Client: How does a helical binder grip a site made mostly of loops, where prolines and aliphatic side chains lie among arginines and exposed backbone groups? The target is an aminodeoxyfutalosine deaminase/imidazolonepropionase-like composite domain-containing protein.

Its sequence is: MLTLHAAERSPEAAVLVDGATLAAVGPYEELAAAHPSARVRHWPGILTPGLLNPYGPEILQAMYHPDPREAEGFGTEPIGGERARRIFRADPARVGASARRAVQRLLAHGTVAVAGELTSRPVIDAVRRAGLAIGRRPDRLAGPAALSPTPLILLPGPTPGGPARFAVFDVADRADLVSRGAGTCVATVIGGRLVYRSR

The starting minibinder, of 83 residues, is: SQDAVYSFYIANIAEQMALITGLIRKARREIARLGGPKSRAGQRYLRELQRLLAKLQDNFAFLREAQGEFRARERRRRLGLDS

The predicted pose of the binder on its target:
Amino acid sequence: MLTLHAAERSPEAAVLVDGATLAAVGPYEELAAAHPSARVRHWPGILTPGLLNPYGPEILQAMYHPDPREAEGFGTEPIGGERARRIFRADPARVGASARRAVQRLLAHGTVAVAGELTSRPVIDAVRRAGLAIGRRPDRLAGPAALSPTPLILLPGPTPGGPARFAVFDVADRADLVSRGAGTCVATVIGGRLVYRSR
Amino acid sequence: SQDAVYSFYIANIAEQMALITGLIRKARREIARLGGPKSRAGQRYLRELQRLLAKLQDNFAFLREAQGEFRARERRRRLGLDS
């Protein structure tokens, strides 16, 4: 099954998905004409290769992401610092559960890769199960860790023959993405599968 | 390699700094065009633009600092000063 993804504000960068790979990349009109039997998905905004979030360890290992059912005790916002360390020491089972919730938040922000050294097995497992790539980074970064960080790093591509991995943001262009942030994500695709959709 | 990692981040920081420079110019032009609005809605919009401008300037400063740090570390690695 071939699926053609096109975003309204980037029609020149449509992608043709064949399983886990991109069979083609290019103008929507040309790909649609060449592949009339392909399933078509239209999106608002711009289609991008997806984001690398350089704050992997900070978001996934150093912060506790509360379960909504625990909101009375922990609130709804991620907990950092010594309090997070105490939470994890008191109940090590929370490490994996927190990481899985963090991964879902990352996917909802168009993140397809994280960078930094991950040392916790439950965290590594959560990242791998979601299909997130793990990249390298320099030792220090400016700015605080966030789901929509500064810098906002797009991966290279999309590339024909490469992985079917991309994110769609409901913005006018890349400058608008930088201004409004990664929370404008409406779709995230990893391995050719829609792993996040805003609706 | 570490050289490729540093080059990747330096290039992305430079690109994002260029985008933010354009956004700052656009925000400044819009603030100037408003010319001291009289209505409550116009005054609220002006405050939003000013908050956006301040955030963009803060982000640029963070990126400029990061760029300097990465370039300095890349230089030390090439000279063998950071084992």

Consultant: It has to cover the nonpolar patches while finding partners for the polar groups it takes out of water. Every structure and outcome here is a computed prediction, untested at the bench. Each variant is compared with the incumbent, the best design up to that point.

Client: What does mutating binder Leu79 to Met do?

Consultant: Predicted binding is essentially unchanged. The position lies near the end of the second helix, and neither side chain keeps any lasting contact with the target. The starting design remains the incumbent.

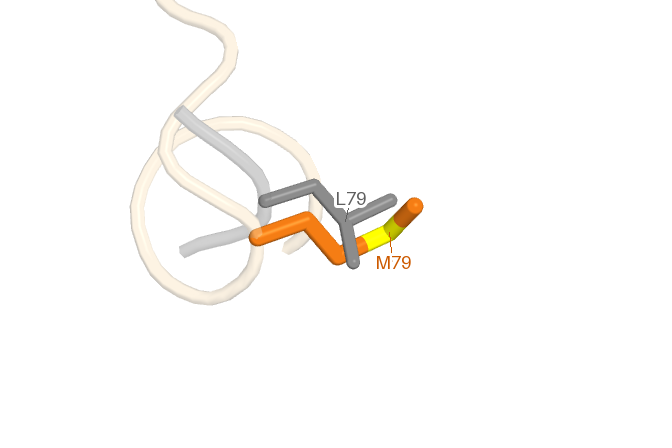
Binder Leu79 to Met, with the old side chain gray and the new one orange; target residues, blue in close-ups, are too distant to appear. These views use one predicted model apiece and draw its polar contacts as dashes; the text follows the consensus of the predictions, so the two can differ.

Client: What about Tyr9 to Leu with Gln16 to His, both in the first helix?

Consultant: That variant is predicted to bind far worse and is dropped. Tyr9 nestles among target Pro54, Arg137, Pro138 and Ile153 and hydrogen-bonds to the Arg136 backbone. Gln16 lies against target Pro151, Leu152 and Val178 and bonds to the Leu152 backbone. Leucine lacks the ring and hydroxyl, and histidine holds its polar atoms differently, but the variant cannot be placed reliably and either mutation could be responsible.

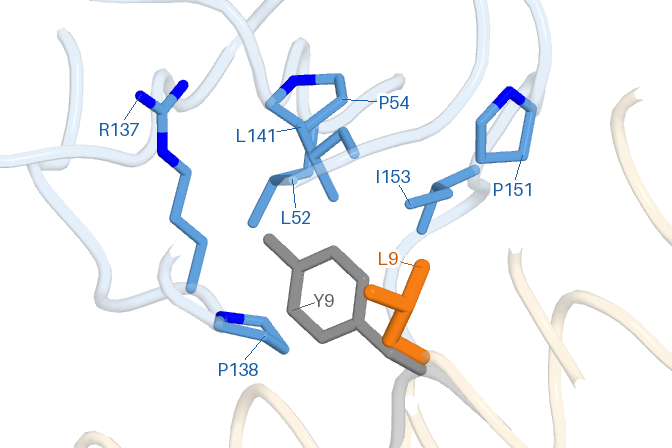
Tyr9 to Leu, overlaid on the incumbent's pose, near target Pro54, Arg137, Pro138 and Ile153.

Client: And Tyr9 to Trp with Leu63 to Thr?

Consultant: It comes out far behind in the prediction, with no dependable binding arrangement. Tryptophan is bulkier than Tyr9 and lacks its hydroxyl. Leu63, in the second helix, covers target Thr150 and Pro151, and threonine offers less nonpolar surface for that job. Both costs are plausible, but they cannot be separated.

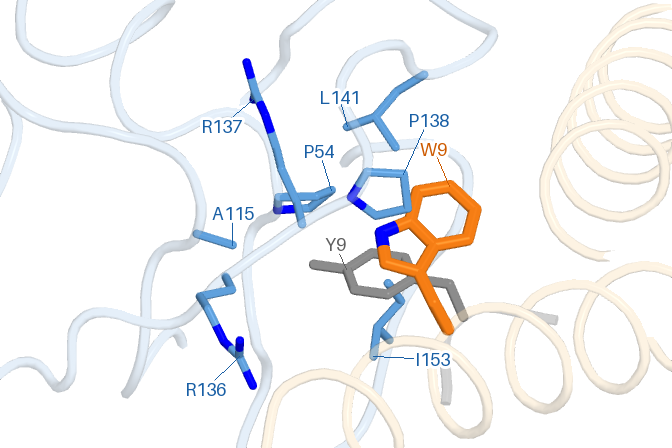
Tyr9 to Trp, overlaid on the incumbent's pose, near target Pro54, Arg136, Pro138 and Ile153.

Client: How does Phe8 to Trp with Gln16 to Tyr fare?

Consultant: Predicted affinity is far lower. In the incumbent, Phe8 rests on target Ile153 and Gln16 reaches the backbone of target Leu152. Both replacements add bulk, so crowding is possible, though the modelled complex is too uncertain to show it.

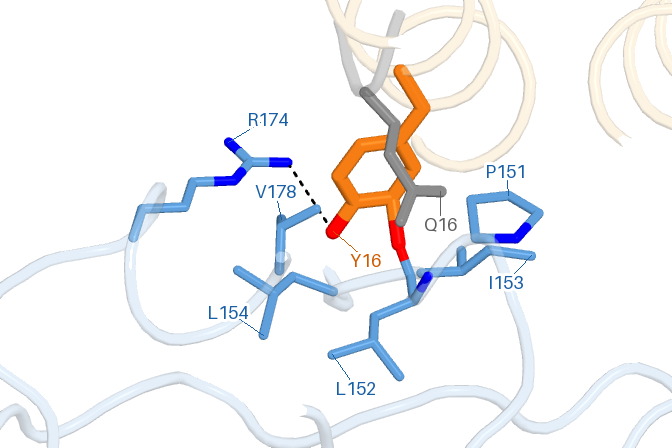
Gln16 to Tyr beside target Pro151, Leu152 and Val178.

Client: What if the only mutation is Gln16 to Lys?

Consultant: Predicted binding is greatly reduced, and here a single position is accountable. Glutamine's neutral amide can both donate and accept hydrogen bonds, which suits the exposed backbone of target Leu152. Lysine only donates, and its charge is costly to bury beside target Pro151 and Val178. That is an inference, since the variant finds no clear placement.

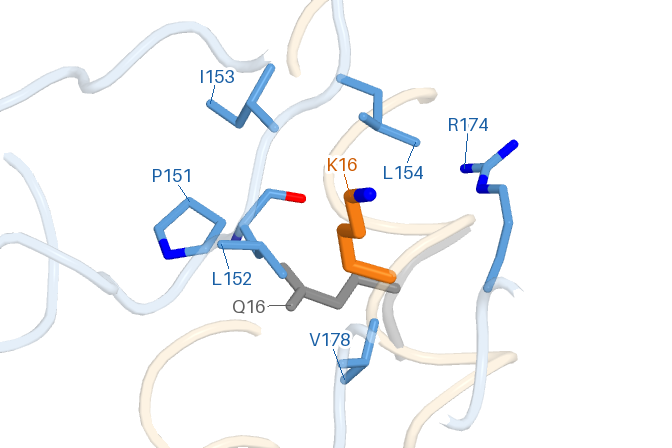
Gln16 to Lys, overlaid on the incumbent's pose, beside target Pro151, Leu152, Arg174 and Val178.

Client: What happens with Ile10 to Leu?

Consultant: It is predicted to bind better and becomes the incumbent. Neither residue at this first-helix position steadily touches the target, but contacts shift elsewhere. Binder Gln2 and Asn12 gain hydrogen bonds to the backbones of target Arg137 and Leu154, respectively, and Phe8 reaches target Pro156. Meanwhile, binder Leu23 loses target Ser179, and binder Asn59 loses target Thr150. Leucine generally suits helices better than beta-branched isoleucine, so it may help indirectly by changing how the helix sits.

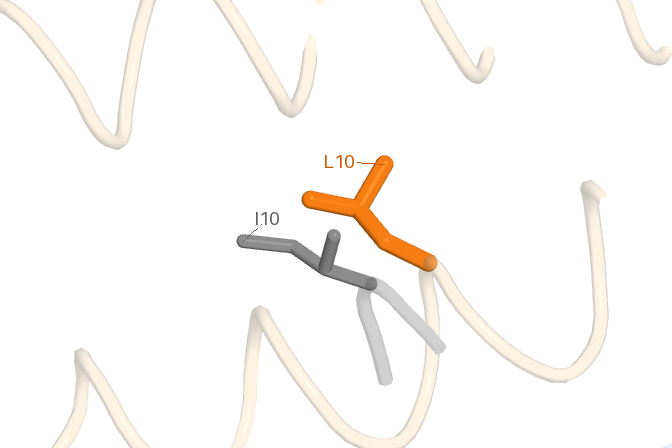
Ile10 to Leu, with no target residue near enough to be drawn.

Client: With Leu10 in place, what about Gln2 to Arg and Tyr9 to Phe?

Consultant: The pair is expected to hurt and is not kept. Gln2 hydrogen-bonds to the backbones of target Arg137 and Asp139, whereas arginine forms a salt bridge with Asp139 instead. Phe9 keeps the tyrosine's ring contacts but, without a hydroxyl, loses the bond to target Arg136. The new charge pair seems not to repay the lost backbone bonds, though each mutation's share is unknown.

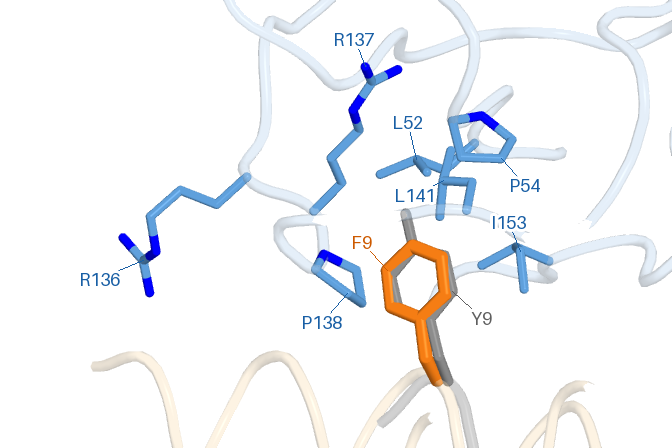
Tyr9 to Phe among target Pro54, Arg136, Arg137, Pro138 and Ile153.

Client: And Leu19 to Tyr, farther along the first helix?

Consultant: It comes out far behind in the prediction. Both side chains lie against Arg174 and Ala175 on a target helix, so the contacts do not explain the drop. A long, rigid ring may simply fit there less comfortably than leucine.

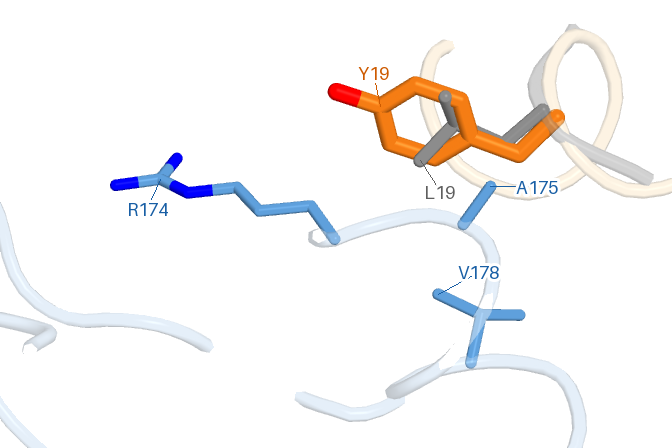
Leu19 to Tyr beside target Arg174, Ala175 and Val178.

Client: What of Ile13 to Asn with Leu19 to Ser?

Consultant: Predicted affinity is much lower, and the binder has no trustworthy position. In the incumbent, Ile13 touches target Pro151, while Leu19 covers target Arg174 and Ala175. Both mutations replace hydrocarbon with polar groups less suited to a helix, which could weaken the contact surface or the helix itself.

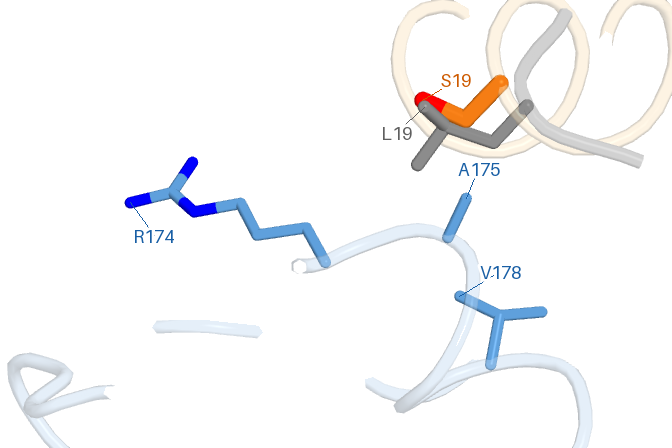
Leu19 to Ser beside target Arg174, Ala175 and Val178.

Client: How about Ser1 to Trp with Leu63 to Asn?

Consultant: That is predicted to bind far worse. Ser1 only grazes target Arg136, while tryptophan spreads over a patch including target Leu52, Ala113, Leu155 and Pro156. However, Asn63 hardly reaches target Thr150 and Pro151, Tyr9 trades target Pro54 for Leu52, and Gln2 swaps its bond to target Arg137 for one to Ile134. The interface appears to shift, and the new contacts evidently do not compensate.

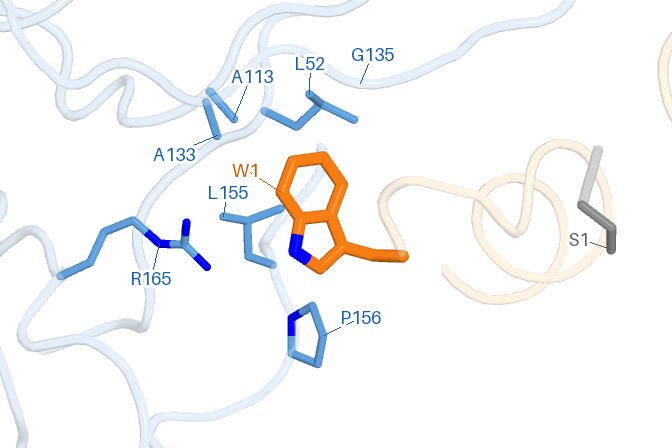
Ser1 to Trp, with the old binder overlaid on the new pose, near target Leu52, Ala113, Leu155 and Pro156.

Client: What do Leu63 to Phe and Glu69 to Gln do together?

Consultant: Predicted binding is sharply reduced. Phe63 still meets target Thr150 and Pro151, though with a larger, flatter shape. Glu69, also in the second helix, forms a salt bridge with target Arg140, which neutral glutamine gives up, merely brushing target Ala142. Either change could matter.

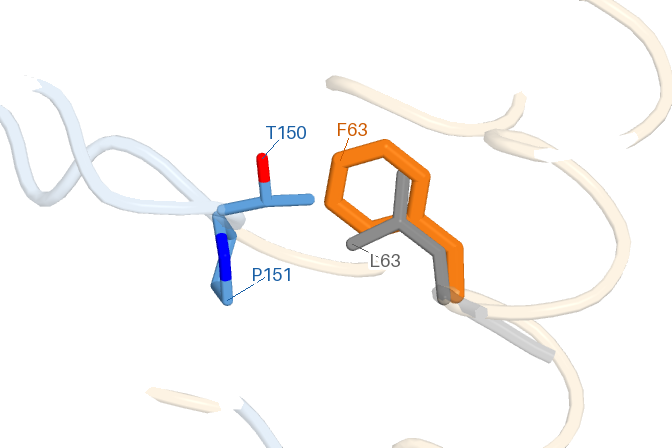
Leu63 to Phe beside target Thr150 and Pro151.

Client: And Leu63 to Phe alone?

Consultant: It too is predicted to bind far worse, so phenylalanine is damaging even with Glu69 retained. This time no reliable complex emerges. The surface at target Thr150 and Pro151 probably calls for leucine's size and shape as well as its nonpolar character.

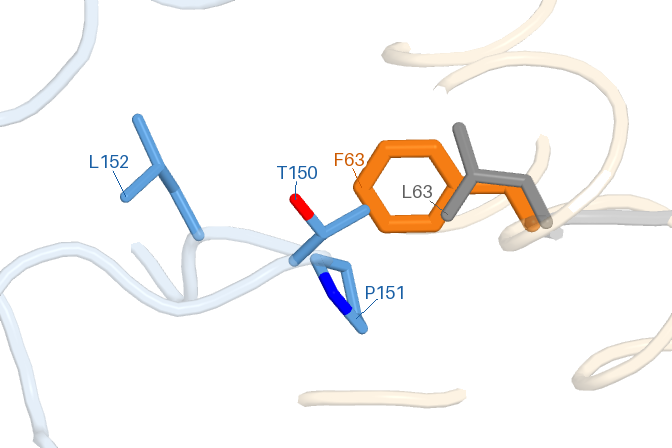
Leu63 to Phe, overlaid on the incumbent's pose, near target Thr150, Pro151 and Leu152.

Client: What about Leu63 to Pro?

Consultant: It is expected to hurt badly. Proline lacks leucine's reach toward target Thr150 and Pro151, and has no backbone NH to continue the helix's hydrogen bonding. A distorted second helix is plausible, but the placement is too doubtful to confirm it.

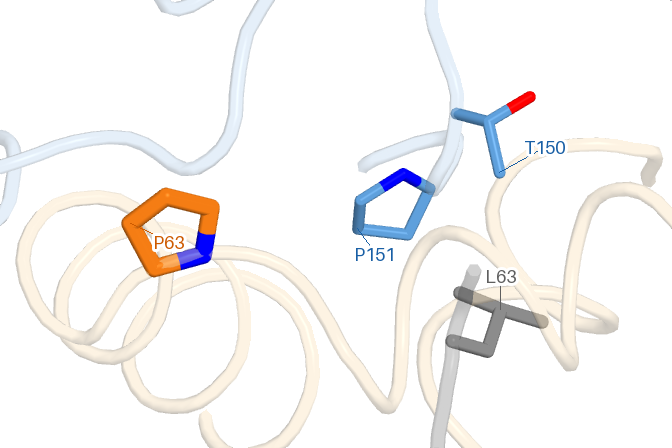
Leu63 to Pro, overlaid on the incumbent's pose, near target Thr150 and Pro151.

Client: How do Ala66 to Gln and Ala72 to Arg fare in the second helix?

Consultant: Predicted binding is about the same, so the incumbent stays. Ala66 scarcely meets target Ala142, while the longer glutamine hydrogen-bonds to its backbone. Position 72 makes no lasting contact either way. Losses elsewhere may offset the gain: Gln2 and Asn12 give up their bonds to target Arg137 and Leu154, and Phe8 leaves target Pro156.

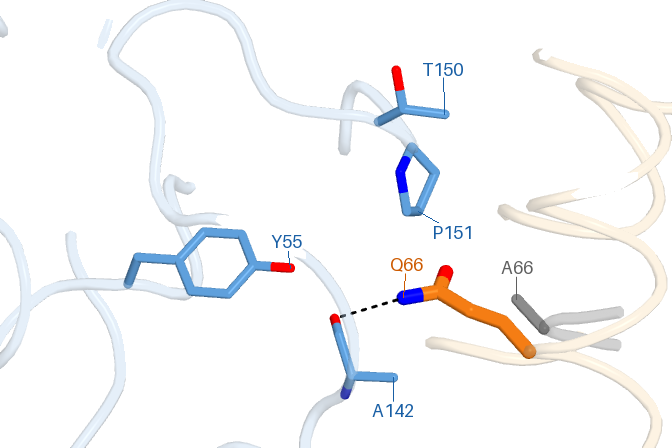
Ala66 to Gln near target Tyr55, Ala142, Thr150 and Pro151.

Client: And Phe62 to Trp with Arg77 to Gly?

Consultant: That variant comes out well behind in the prediction, a large loss. Trp62 keeps the phenylalanine's contacts with target Ala142 and Gly143 but exchanges Thr150 for Pro144. Gly77 loses a faint contact with target Asp139 and may loosen the second helix. Gln2 also loses its bond to target Arg137, and Phe8 its contact with target Pro156. Neither mutation can be singled out.

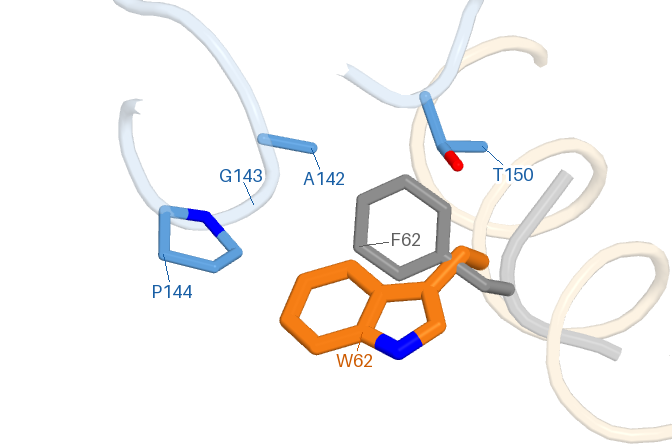
Phe62 to Trp beside target Ala142, Gly143, Pro144 and Thr150.

Client: What about Phe8 to Tyr with Ala66 to Gln?

Consultant: Predicted binding is improved, and both mutations join Leu10 in the incumbent. Tyr8 stays on target Ile153, gives up Pro156 and gains a hydrogen bond to the Leu154 backbone. Gln66 again bonds to the backbone of target Ala142, and binder Tyr6 gains a bond to that of target Arg140. Loops often leave backbone groups unpaired, which may explain the benefit. Gln66 brings no net gain alongside Arg72, which hints at a role for Tyr8, but neither mutation appears alone.

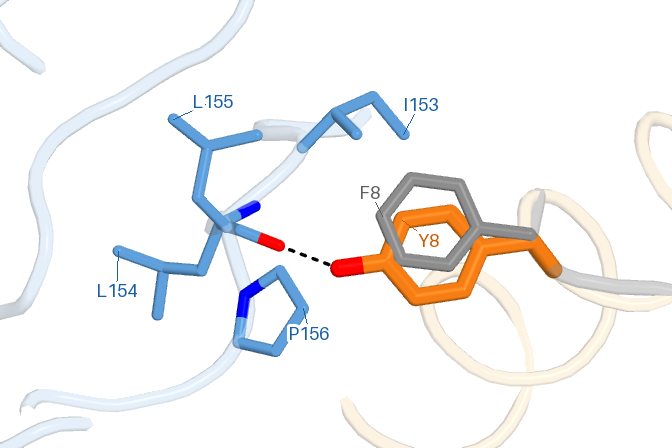
Phe8 to Tyr beside target Ile153, Leu154, Leu155 and Pro156.

Client: From there, what do Gln16 to Asn and Phe70 to Asn do?

Consultant: Predicted affinity is far lower, with no convincing placement. Asn16 keeps the amide but is a carbon shorter, so it may fall short of the target's Leu152 backbone. Asn70 removes the second-helix ring that rests on target Pro138. Either or both could account for the loss.

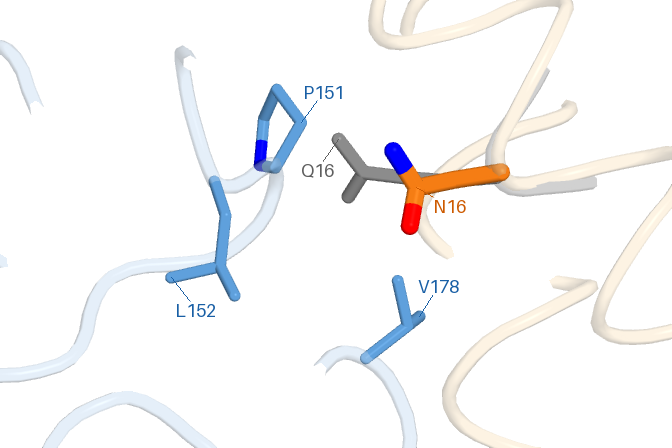
Gln16 to Asn, overlaid on the incumbent's pose, near target Pro151, Leu152 and Val178.

Client: And Gln2 to Asn?

Consultant: It is predicted to bind far worse. Gln2 lies along target Pro138 and Asp139 and bonds to the Arg137 and Asp139 backbones, whereas asparagine bonds to target Arg136 instead. Tyr6 and Asn12 also lose their bonds to target Arg140 and Leu154, and Ile13 leaves target Pro151, although Phe62 gains target Ala142. The shorter reach seems to disturb the seating of the first helix.

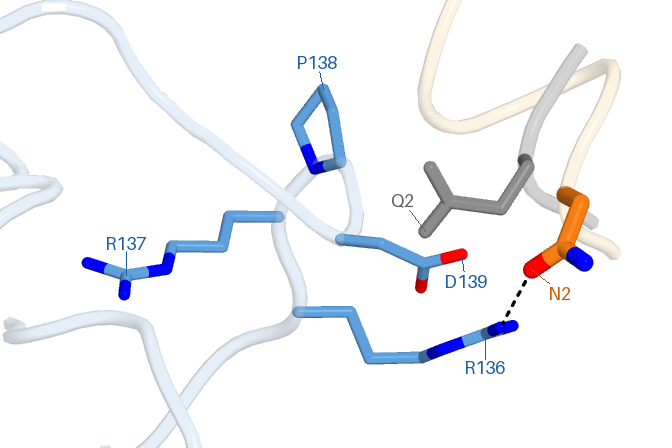
Gln2 to Asn beside target Arg136, Arg137, Pro138 and Asp139.

Client: Which design is best overall?

Consultant: The one carrying Phe8 to Tyr, Ile10 to Leu and Ala66 to Gln. It is predicted to bind far better than the start, with a confidently modelled interface.

Its sequence is: SQDAVYSYYLANIAEQMALITGLIRKARREIARLGGPKSRAGQRYLRELQRLLAKLQDNFAFLREQQGEFRARERRRRLGLDS

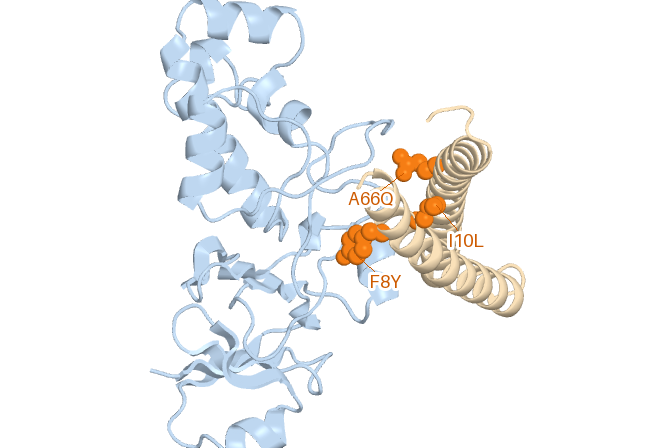
The final complex, with the target pale blue, the binder pale orange and the side chains that differ from the start as orange spheres.

Client: So what does this target want from a binder?

Consultant: The predictions favor neutral side chains that reach its loop backbone, surrounded by closely fitted nonpolar contacts. The binder's first helix carries most of the interface. Gln2, Tyr6 and Tyr9 bond along target Arg136 to Arg140, while Tyr8, Asn12 and Gln16 bond along target Leu152 to Leu154. Leu19 covers the target helix, and leucine is favored at position 10, away from direct contact. Val5, Ile13, Ile20 and Leu23 add nonpolar surface, and Glu15 pairs with target Arg174, though their individual worth is untested. The second helix supplies Leu63 against target Thr150 and Pro151, an amide at 66, and rings at 62 and 70.

The predictions argue most directly against shortening Gln2, putting lysine at 16, tyrosine at 19, or phenylalanine or proline at 63. Replacing Tyr9, or putting small polar residues at 13, 19, 63 or 70, also looks unfavorable, though that evidence comes only from paired mutations.